# Mutating an antibody against a bacterial addiction module antitoxin

Our target was a bacterial protein annotated as an addiction module antitoxin, possibly just one domain of it. Its binding site combined hydrophobic strands, helices bearing both nonpolar and charged side chains, and loops, one near the N-terminus.

The target sequence: MTKDEPSIVAVVVTSSFKRELKDLKKRYPSIRVDLEPTIKQLEAGETPGDQISGTGYTVYKVRISNRDAKRGKSGGYRVIYYICTPLKVLLVALYSKSDRSDIPADEVKELIQQANKELETENS

The starting antibody Fv: VH: QVQLVQSGAEVKKPGASVKVSCKGSGYTFSGHKTHWVRQAPGQRLEWIGEIHPFFEITRYNQKFKGRVTLTVDISASTAYMELSSLRSEDTAVYYCARGNRFNPALLIWGQGTLVTVSS VL: DVVMTQSPLSLPVTPGEPASISCRSSQSPPNPYLLLLLNWYLQKPGQSPQLLIYGLSNRASGVPDRFSGSGSGTDFTLKISRVEAEDVGVYYCMQLMQIPRTFGQGTKVEIK

The two are predicted to dock like this:
């Protein structure tokens, strides 16, 4: 039987993350299955991965295995997420390590600022 | 403006399956979880499960695990609940409801779909 | 499963008078942020449920300020400062702190 798991944190998909997932799914059709454990951890209030400094925000990068990449475990996904409130997390970036080795803090900061602007527009 | 519109009432025999649809409009469908809740005559509301439409991640009330399947068609902005191996005690009004993107409260509810299971 | 227990189950009221509905959970939340996942709904006769209070004490949009929610630990309360005829129906508390999400039994509010 599966464990009872809390599901208390809203995991919000940003426009940037949505576009990147669409593109990666063309090559890696199992991407949603690979992301699922991490999304469930985030919903439970866990903060997997390593914190990124230098952005002015509480933001993490988490590494996720890519089952479609075959043996190339180093070709996994990276998800950047931002802790907006204790009950709300924004997914701001998604990439494959085969496409990109890292993402600079300046770029992460810009993605977060854009994501926050998206939320303000939708709240009006 | 924001609406959830459900498919019409169904009459089924025990052992059959039913699939209820829930079409959302006036919001970004992929940004919000859809929940399913039922209410048997004279009974309390009972949560069945939820689905994240973007990730298609499902969570089920264990009472229904094995008999319920939640799916989405994002291009049609429609969520579906399929309940199999129907029994007479599954007679209920079935609701879909959408959470708030900032708080998982069930803010918007569909009109309900009566499912009657009788021999 | 978290069991939500409401009292009273039936609440006849006189218009203009206050009303109070109690909801108790079978488990304490492990941290204070989880109290924010306690909601109240009203199901008016012949209608779908509608959200009244979310996050323990926040009124949903369009909900009159005569409705207020409060609570701590395992004990939660919905208050109506002055009941109006349009407030009749069945009130449910709901927890979203765990899977499965669970509702109380309902409290039927009706005019005397």
């Amino acid at each position: 039987m599966t464990k009872d798991e809390p599901s208390i944190v809203a995991v919000v998909v940003t426009s940037s993350f949505k576009r990147e997932l669409k593109d990666l799914k063309k090559r890696y059709p199992s991407i949603r299955v690979d992301l699922e454990p991490t999304i469930k951890q985030l919903e439970a209030g866990e903060t997997p991965g390593d914190q990124i400094s230098g952005t002015g925000y509480t933001v993490y990068k988490v590494r996720i295995s890519n089952r479609d990449a075959k043996r190339g475990k180093s070709g996994g996904y990276r998800v950047i997420y931002y802790i907006c409130t204790p009950l709300k997390v924004l997914l701001v970036a998604l990439y494959s390590k085969s496409d990109r080795s890292d993402i600079p803090a300046d770029e992460v900061k810009e993605l977060i600022q854009q994501a926050n602007k998206e939320l303000e527009t939708e709240n009006s | 403006q924001v609406q959830l519109v459900q498919s019409g009432a169904e009459v089924k025999k025990p052992g059959a399956s039913v699939k209820v649809s829930c079409k959302g409009s006036g919001y970004t469908f992929s940004g919000h979880k859809t929940h399913w809740v039922r209410q048997a005559p004279g009974q309390r509301l009972e949560w069945i499960g939820e689905i994240h439409p973007f990730f298609e991640i499902t969570r089920y009330n264990q009472k229904f695990k094995g008999r319920v399947t939640l799916t989405v068609d994002i291009s049609a902005s429609t969520a579906y609940m399929e309940l199999s191996s129907l029994r007479s005690e599954d007679t209920a009004v079935y609701y879909c409801a959408r959470g708030n993107r900032f708080n998982p409260a069930l803010l918007i509810w569909g009109q309900g779909t009566l499912v009657t299971v009788s021999s | 499963d978290v069991v939500m227990t409401q009292s009273p189950l039936s609440l006849p009221v006189t218009p203009g008078e206050p009303a109070s509905i109690s909801c108790r959970s079978s488990q304490s939340p492990p941290n204070p942020y989880l109290l924010l996942l306690l909601n109240w709904y009203l199901q008016k006769p012949g209608q779908s449920p509608q959200l009244l209070i979310y996050g323990l004490s926040n009124r949903a949009s369009g909900v009159p300020d005569r409705f207020s929610g409060s609570g701590s630990g395992t004990d939660f309360t919905l208050k109506i400062s002055r009941v109006e005829a349009e407030d009749v129906g069945v009130y449910y508390c709901m927890q979203l702190m765990q899977i499965p999400r669970t509702f109380g039994q309902g409290t039927k509010v009706e005019i005397k």

HC and LC mark the antibody's heavy and light chains, and residues without either label belong to the target. Numbering is sequential along each chain. All structures and binding effects came from computation, not experiment. Each trial mutated the parent sequence, meaning the best design up to that point.

## Trial 1: HC lysine 33 to alanine and HC arginine 101 to glutamine

Both original residues formed salt bridges: HC Lys33 with Glu43, and HC Arg101 with Glu122. The lysine also hydrogen-bonded to Ser7. The double mutant was predicted to bind worse. Alanine made no lasting contact, while glutamine rested against Leu119 and made a backbone hydrogen bond to Lys88. Lost charge pairing probably mattered, though neither mutation was tested alone.

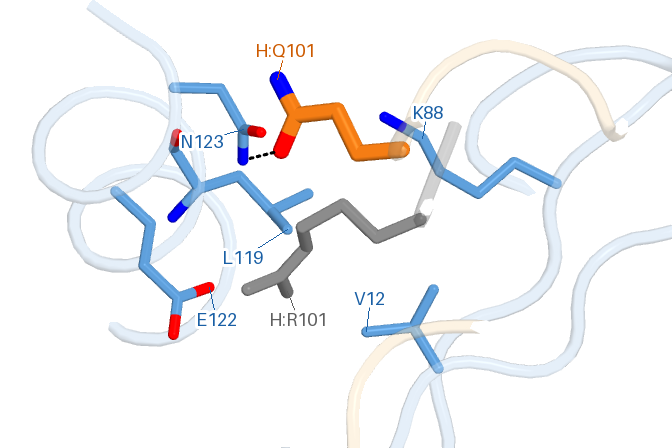
HC arginine 101 (gray) to glutamine (orange), with target residues including Lys88, Leu119 and Glu122 in blue. These views use one predicted model apiece and draw its polar contacts as dashes; some don't hold up in repeat predictions, and the text doesn't count them.

## Trial 2: HC phenylalanine 55 to tyrosine

In CDR-H2, HC Phe55 nestled among Val13, Phe17, Ile39 and Leu91. Adding a hydroxyl was predicted to be neutral. Tyrosine hydrogen-bonded to the Val11 backbone but lost Phe17, perhaps an even trade.

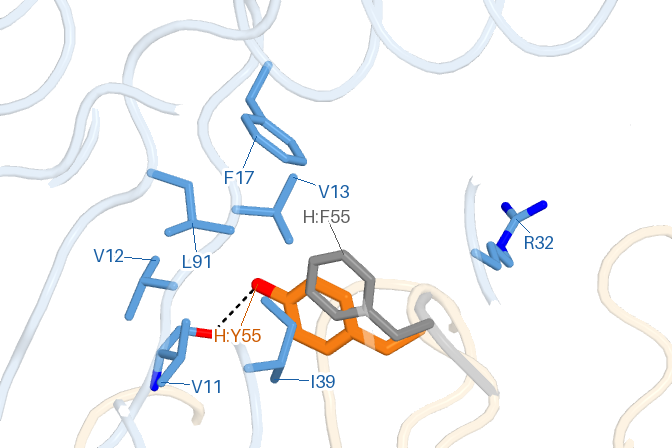
HC phenylalanine 55 to tyrosine, with Val11, Val13, Phe17, Ile39 and Leu91.

## Trial 3: LC methionine 97 to proline

Over in CDR-L3, LC Met97 only grazed Pro6, Ser7 and Ile8. Proline was expected to make little difference. It brushed the same residues, suggesting that little depended on this side chain.

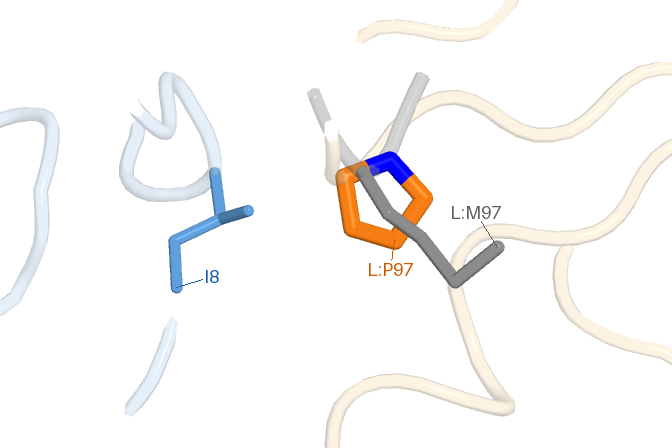
LC methionine 97 to proline, with Ile8.

## Trial 4: LC leucine 37 to valine

This CDR-L1 leucine lay against Ile8. The valine variant was predicted to bind about as well. The shorter side chain merely skimmed Leu87, but HC Arg59 picked up a contact with Lys40, which may have compensated.

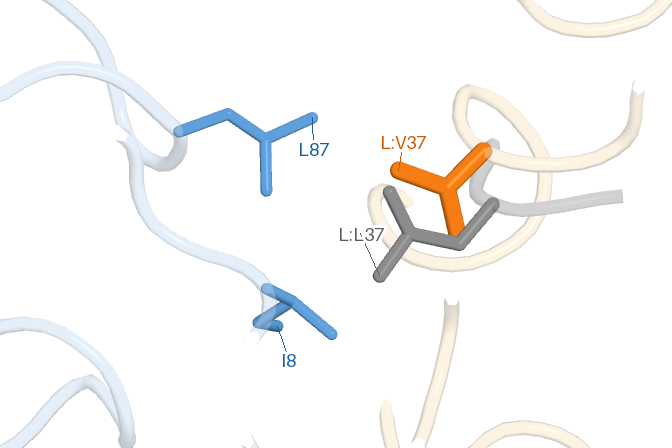
LC leucine 37 to valine, with Ile8 and Leu87.

## Trial 5: HC arginine 59 to lysine

Back in CDR-H2, HC Arg59 touched Ser7 and formed a salt bridge with Glu43. Lysine was predicted to diminish binding sharply. The complex could not be modelled reliably, so contacts offered no explanation. Arginine's longer reach and broad guanidinium group may have mattered beyond its charge.

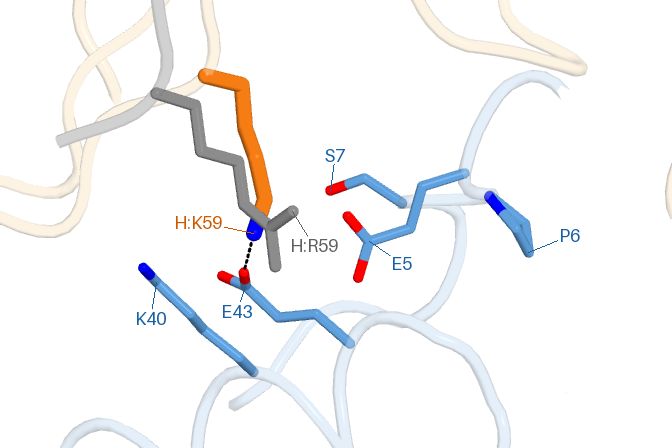
HC arginine 59 to lysine, with Glu5, Ser7, Lys40 and Glu43.

## Trial 6: HC isoleucine 57 to tyrosine and HC arginine 101 to lysine

HC Ile57, in CDR-H2, lay along a helix at Glu36, Ile39 and Lys40, while HC Arg101, in CDR-H3, paired with Glu122. Together, the mutations were expected to hurt. Tyrosine kept the helix contacts and added a hydrogen bond to Glu43. Lysine made a backbone hydrogen bond to Lys88 and touched Glu122 without a salt bridge. That missing bridge, shared with trial 1, was a plausible but unisolated cause.

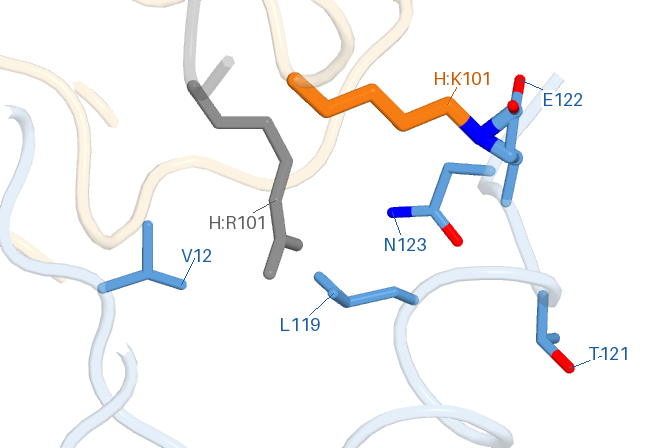
HC arginine 101 to lysine, with Val12, Leu119 and Glu122.

## Trial 7: HC glycine 31 to leucine

HC Gly31, in CDR-H1, had no consistent contact with the target. Leucine was predicted to be beneficial, and it entered the parent sequence. It settled against Val13, probably extending the hydrophobic patch buried by HC Phe54 and HC Phe55. Elsewhere, HC Glu56 reached Arg32, HC Arg59 met Lys40, and HC Arg101 hydrogen-bonded to the Val13 backbone.

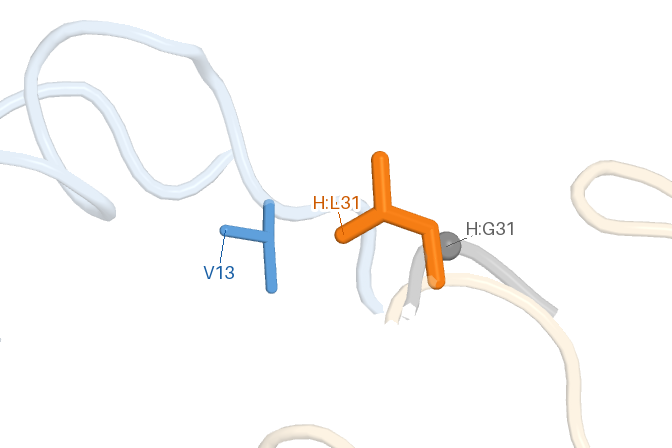
HC glycine 31 to leucine, with Val13.

## Trial 8: HC phenylalanine 54 to histidine

This CDR-H2 phenylalanine sat among Val13, Phe17, Lys18 and Leu21, with a backbone hydrogen bond to Arg32. The histidine variant was expected to be a much weaker binder. No trustworthy structure emerged, but a smaller, polar ring would plausibly suit this greasy surface poorly.

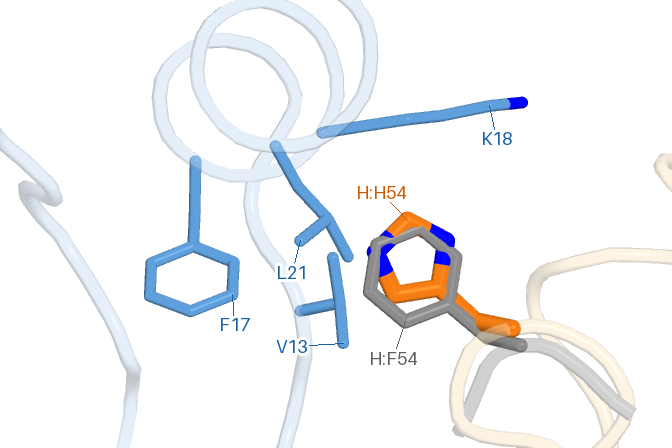
HC phenylalanine 54 to histidine, with Val13, Phe17, Lys18 and Leu21.

## Trial 9: HC arginine 59 to lysine and LC glutamine 27 to serine

By now, HC Arg59 paired with both Glu5 and Glu43 and leaned on Lys40. LC Gln27, in CDR-L1, just brushed Asp4. The combination was predicted to be strongly deleterious. Lysine kept both salt bridges but lost Lys40, serine made no stable contact, and LC Ile99 lost Glu5. These modest shifts hardly explained the drop, although trial 5 pointed to the lysine.

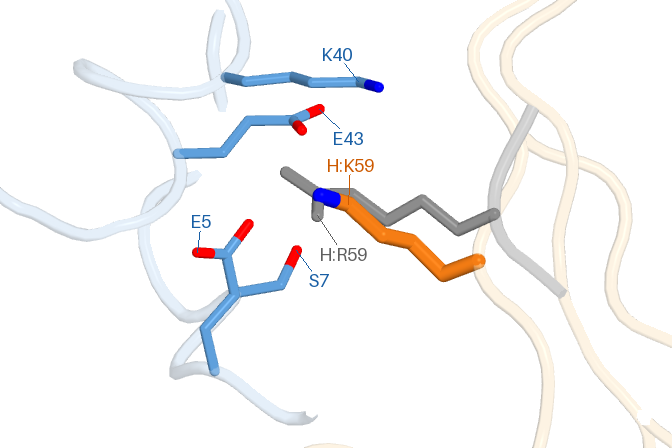
HC arginine 59 to lysine, with Glu5, Lys40 and Glu43.

## Trial 10: HC leucine 31 to isoleucine and HC phenylalanine 54 to tyrosine

Both original residues touched Val13, and the phenylalanine also covered Phe17, Lys18 and Leu21. This variant was predicted to bind far worse. Isoleucine only grazed Val13 and Lys18, while tyrosine kept the ring's contacts and hydrogen-bonded to the Lys18 backbone. Among other shifts, HC Glu56 lost Arg32 and HC Arg59 lost Lys40. Looser packing by isoleucine, the cost of burying a hydroxyl, or both could have been responsible.

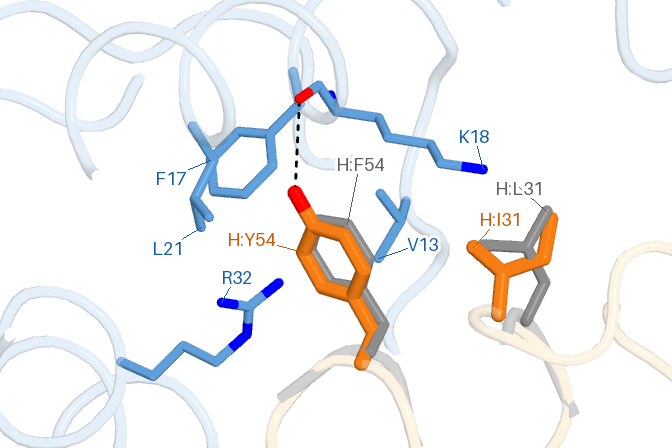
HC phenylalanine 54 to tyrosine and HC leucine 31 to isoleucine, with Val13, Phe17, Lys18 and Leu21.

## Trial 11: HC proline 104 to glutamine

In CDR-H3, HC Pro104 made no persistent target contact. Glutamine was predicted to boost binding and was carried forward. It hydrogen-bonded to the Ile8 backbone and pressed against Ala10. LC Tyr33 also gained Leu87, and these additions apparently outweighed HC Phe55 losing Phe17 and HC Arg59 losing Lys40.

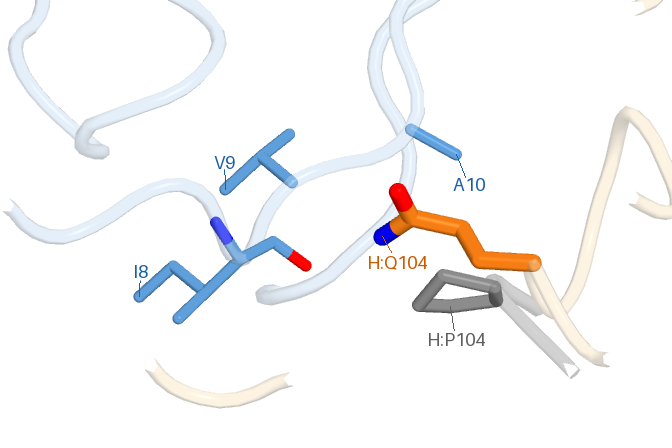
HC proline 104 to glutamine, with Ile8, Val9 and Ala10.

## Trial 12: HC glutamine 104 to phenylalanine

Next, that glutamine, with its hold on Ile8 and Ala10, gave way to an aromatic ring. The mutation was predicted to be neutral, so glutamine stayed. Phenylalanine lay across Ile8, Val9 and Ala10 without the hydrogen bond. Engaging this stretch seemed to matter more than the chemistry used.

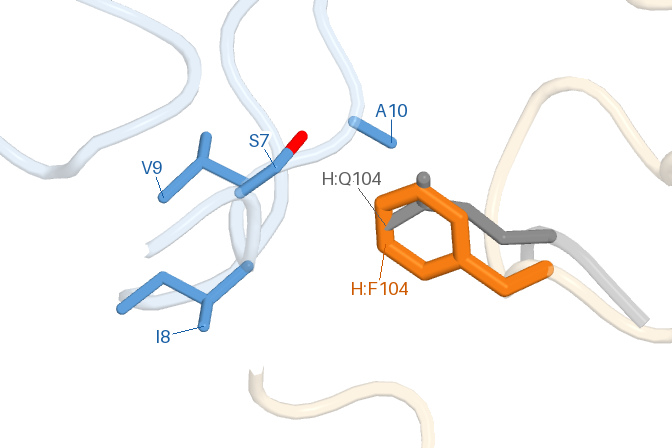
HC glutamine 104 to phenylalanine, with Ile8, Val9 and Ala10.

## Trial 13: LC leucine 96 to phenylalanine

LC Leu96, in CDR-L3, lightly touched Ser7 and Ile8. Phenylalanine was expected to hurt binding. The ring only skimmed Ser7, and HC Gln104 lost both Ile8 and Ala10. HC Phe55 regained Phe17, but HC Arg59 sat near the similarly charged Lys40. The extra bulk probably disturbed the neighbouring loops.

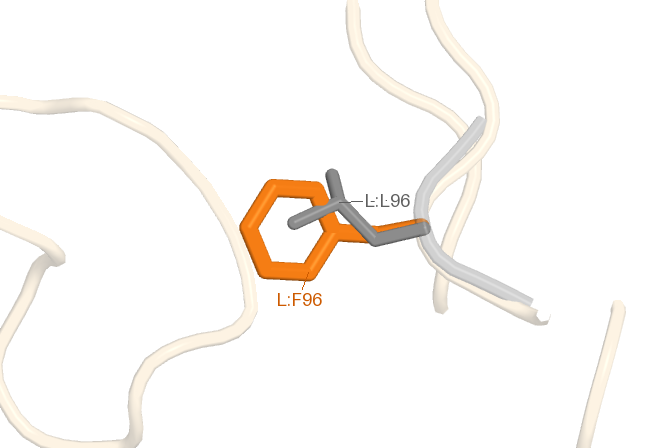
LC leucine 96 to phenylalanine, with no target residue near enough to show.

## Trial 14: HC phenylalanine 54 to arginine

Here arginine replaced the ring that contacted Val13, Phe17, Lys18 and Leu21. It was predicted to diminish binding severely. The bound arrangement was too uncertain to interpret, but a positive charge among nonpolar residues and beside Lys18 was likely unwelcome.

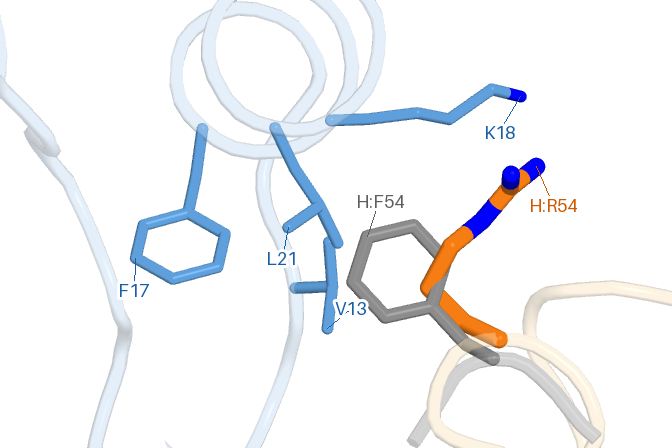
HC phenylalanine 54 to arginine, with Val13, Phe17, Lys18 and Leu21.

## Trial 15: HC leucine 107 to aspartate and LC tyrosine 33 to aspartate

HC Leu107, in CDR-H3, had no regular target contact, while LC Tyr33, in CDR-L1, rested on Pro86 and Leu87. The double mutant was expected to be a stronger binder and became the parent sequence. HC Asp107 stayed off the target, and LC Asp33 only brushed Pro86. HC Arg59 lost its bridge to Glu5, and LC Asp1 lost both a backbone hydrogen bond and a like-charge encounter with Asp4. Less repulsion might have helped, but the contacts did not clearly explain the gain or single out either mutation.

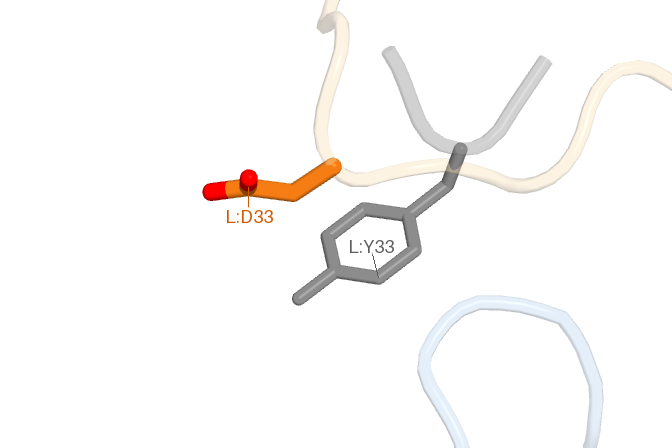
LC tyrosine 33 to aspartate, with the old binder overlaid on the new pose and no target residue near enough to show.

## Trial 16: HC serine 30 to arginine

This CDR-H1 serine made glancing contact with Lys18. Arginine was predicted to leave binding about the same and was not kept. It placed a positive charge near Lys18, perhaps tolerated because both side chains are flexible.

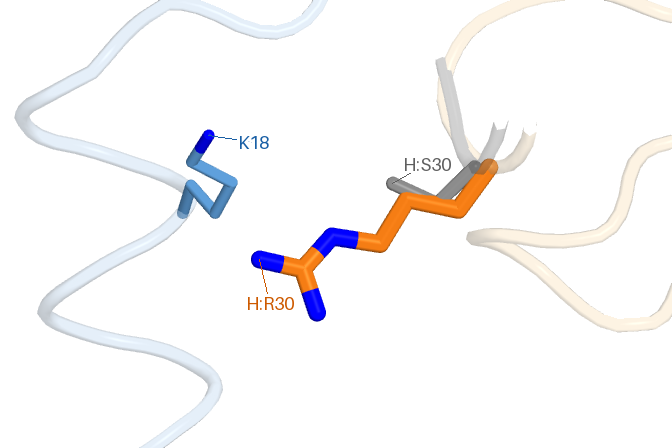
HC serine 30 to arginine, with Lys18.

## The final design

The best design came from trial 15 and was predicted to bind far better than the start, with a confidently modelled interface. It combined HC glycine 31 to leucine, HC proline 104 to glutamine, HC leucine 107 to aspartate and LC tyrosine 33 to aspartate.

Its sequence: VH: QVQLVQSGAEVKKPGASVKVSCKGSGYTFSLHKTHWVRQAPGQRLEWIGEIHPFFEITRYNQKFKGRVTLTVDISASTAYMELSSLRSEDTAVYYCARGNRFNQALDIWGQGTLVTVSS VL: DVVMTQSPLSLPVTPGEPASISCRSSQSPPNPDLLLLLNWYLQKPGQSPQLLIYGLSNRASGVPDRFSGSGSGTDFTLKISRVEAEDVGVYYCMQLMQIPRTFGQGTKVEIK

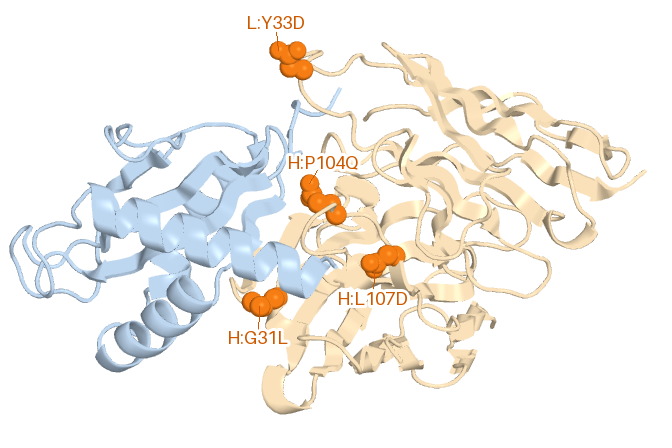
The final complex, with the target pale blue, the antibody pale orange and side chains that differ from the start as orange spheres.

## What this target wanted from a binder

So what did the predictions favor? First, hydrophobic cover around Val13: leucine at HC 31, phenylalanine at HC 54, and phenylalanine or tyrosine at HC 55. HC Ile57 and HC Phe102 extended the packing onto the helices around Ile39 and Leu119.

Second, they favored positive partners for the glutamates: HC Lys33 and HC Arg59 for Glu43, and HC Arg101 for Glu122. Of these, only HC Arg59 was mutated alone.

Third, they favored a grip on Ser7 through Ala10, using glutamine or phenylalanine at HC 104, supported by LC Leu34, LC Leu37 and hydrogen bonds from LC Arg101. The aspartates at HC 107 and LC 33 were favored as a pair, for unclear reasons.

The predictions argued against polar or charged replacements at HC 54, lysine at HC 59, and a bulky ring at LC 96.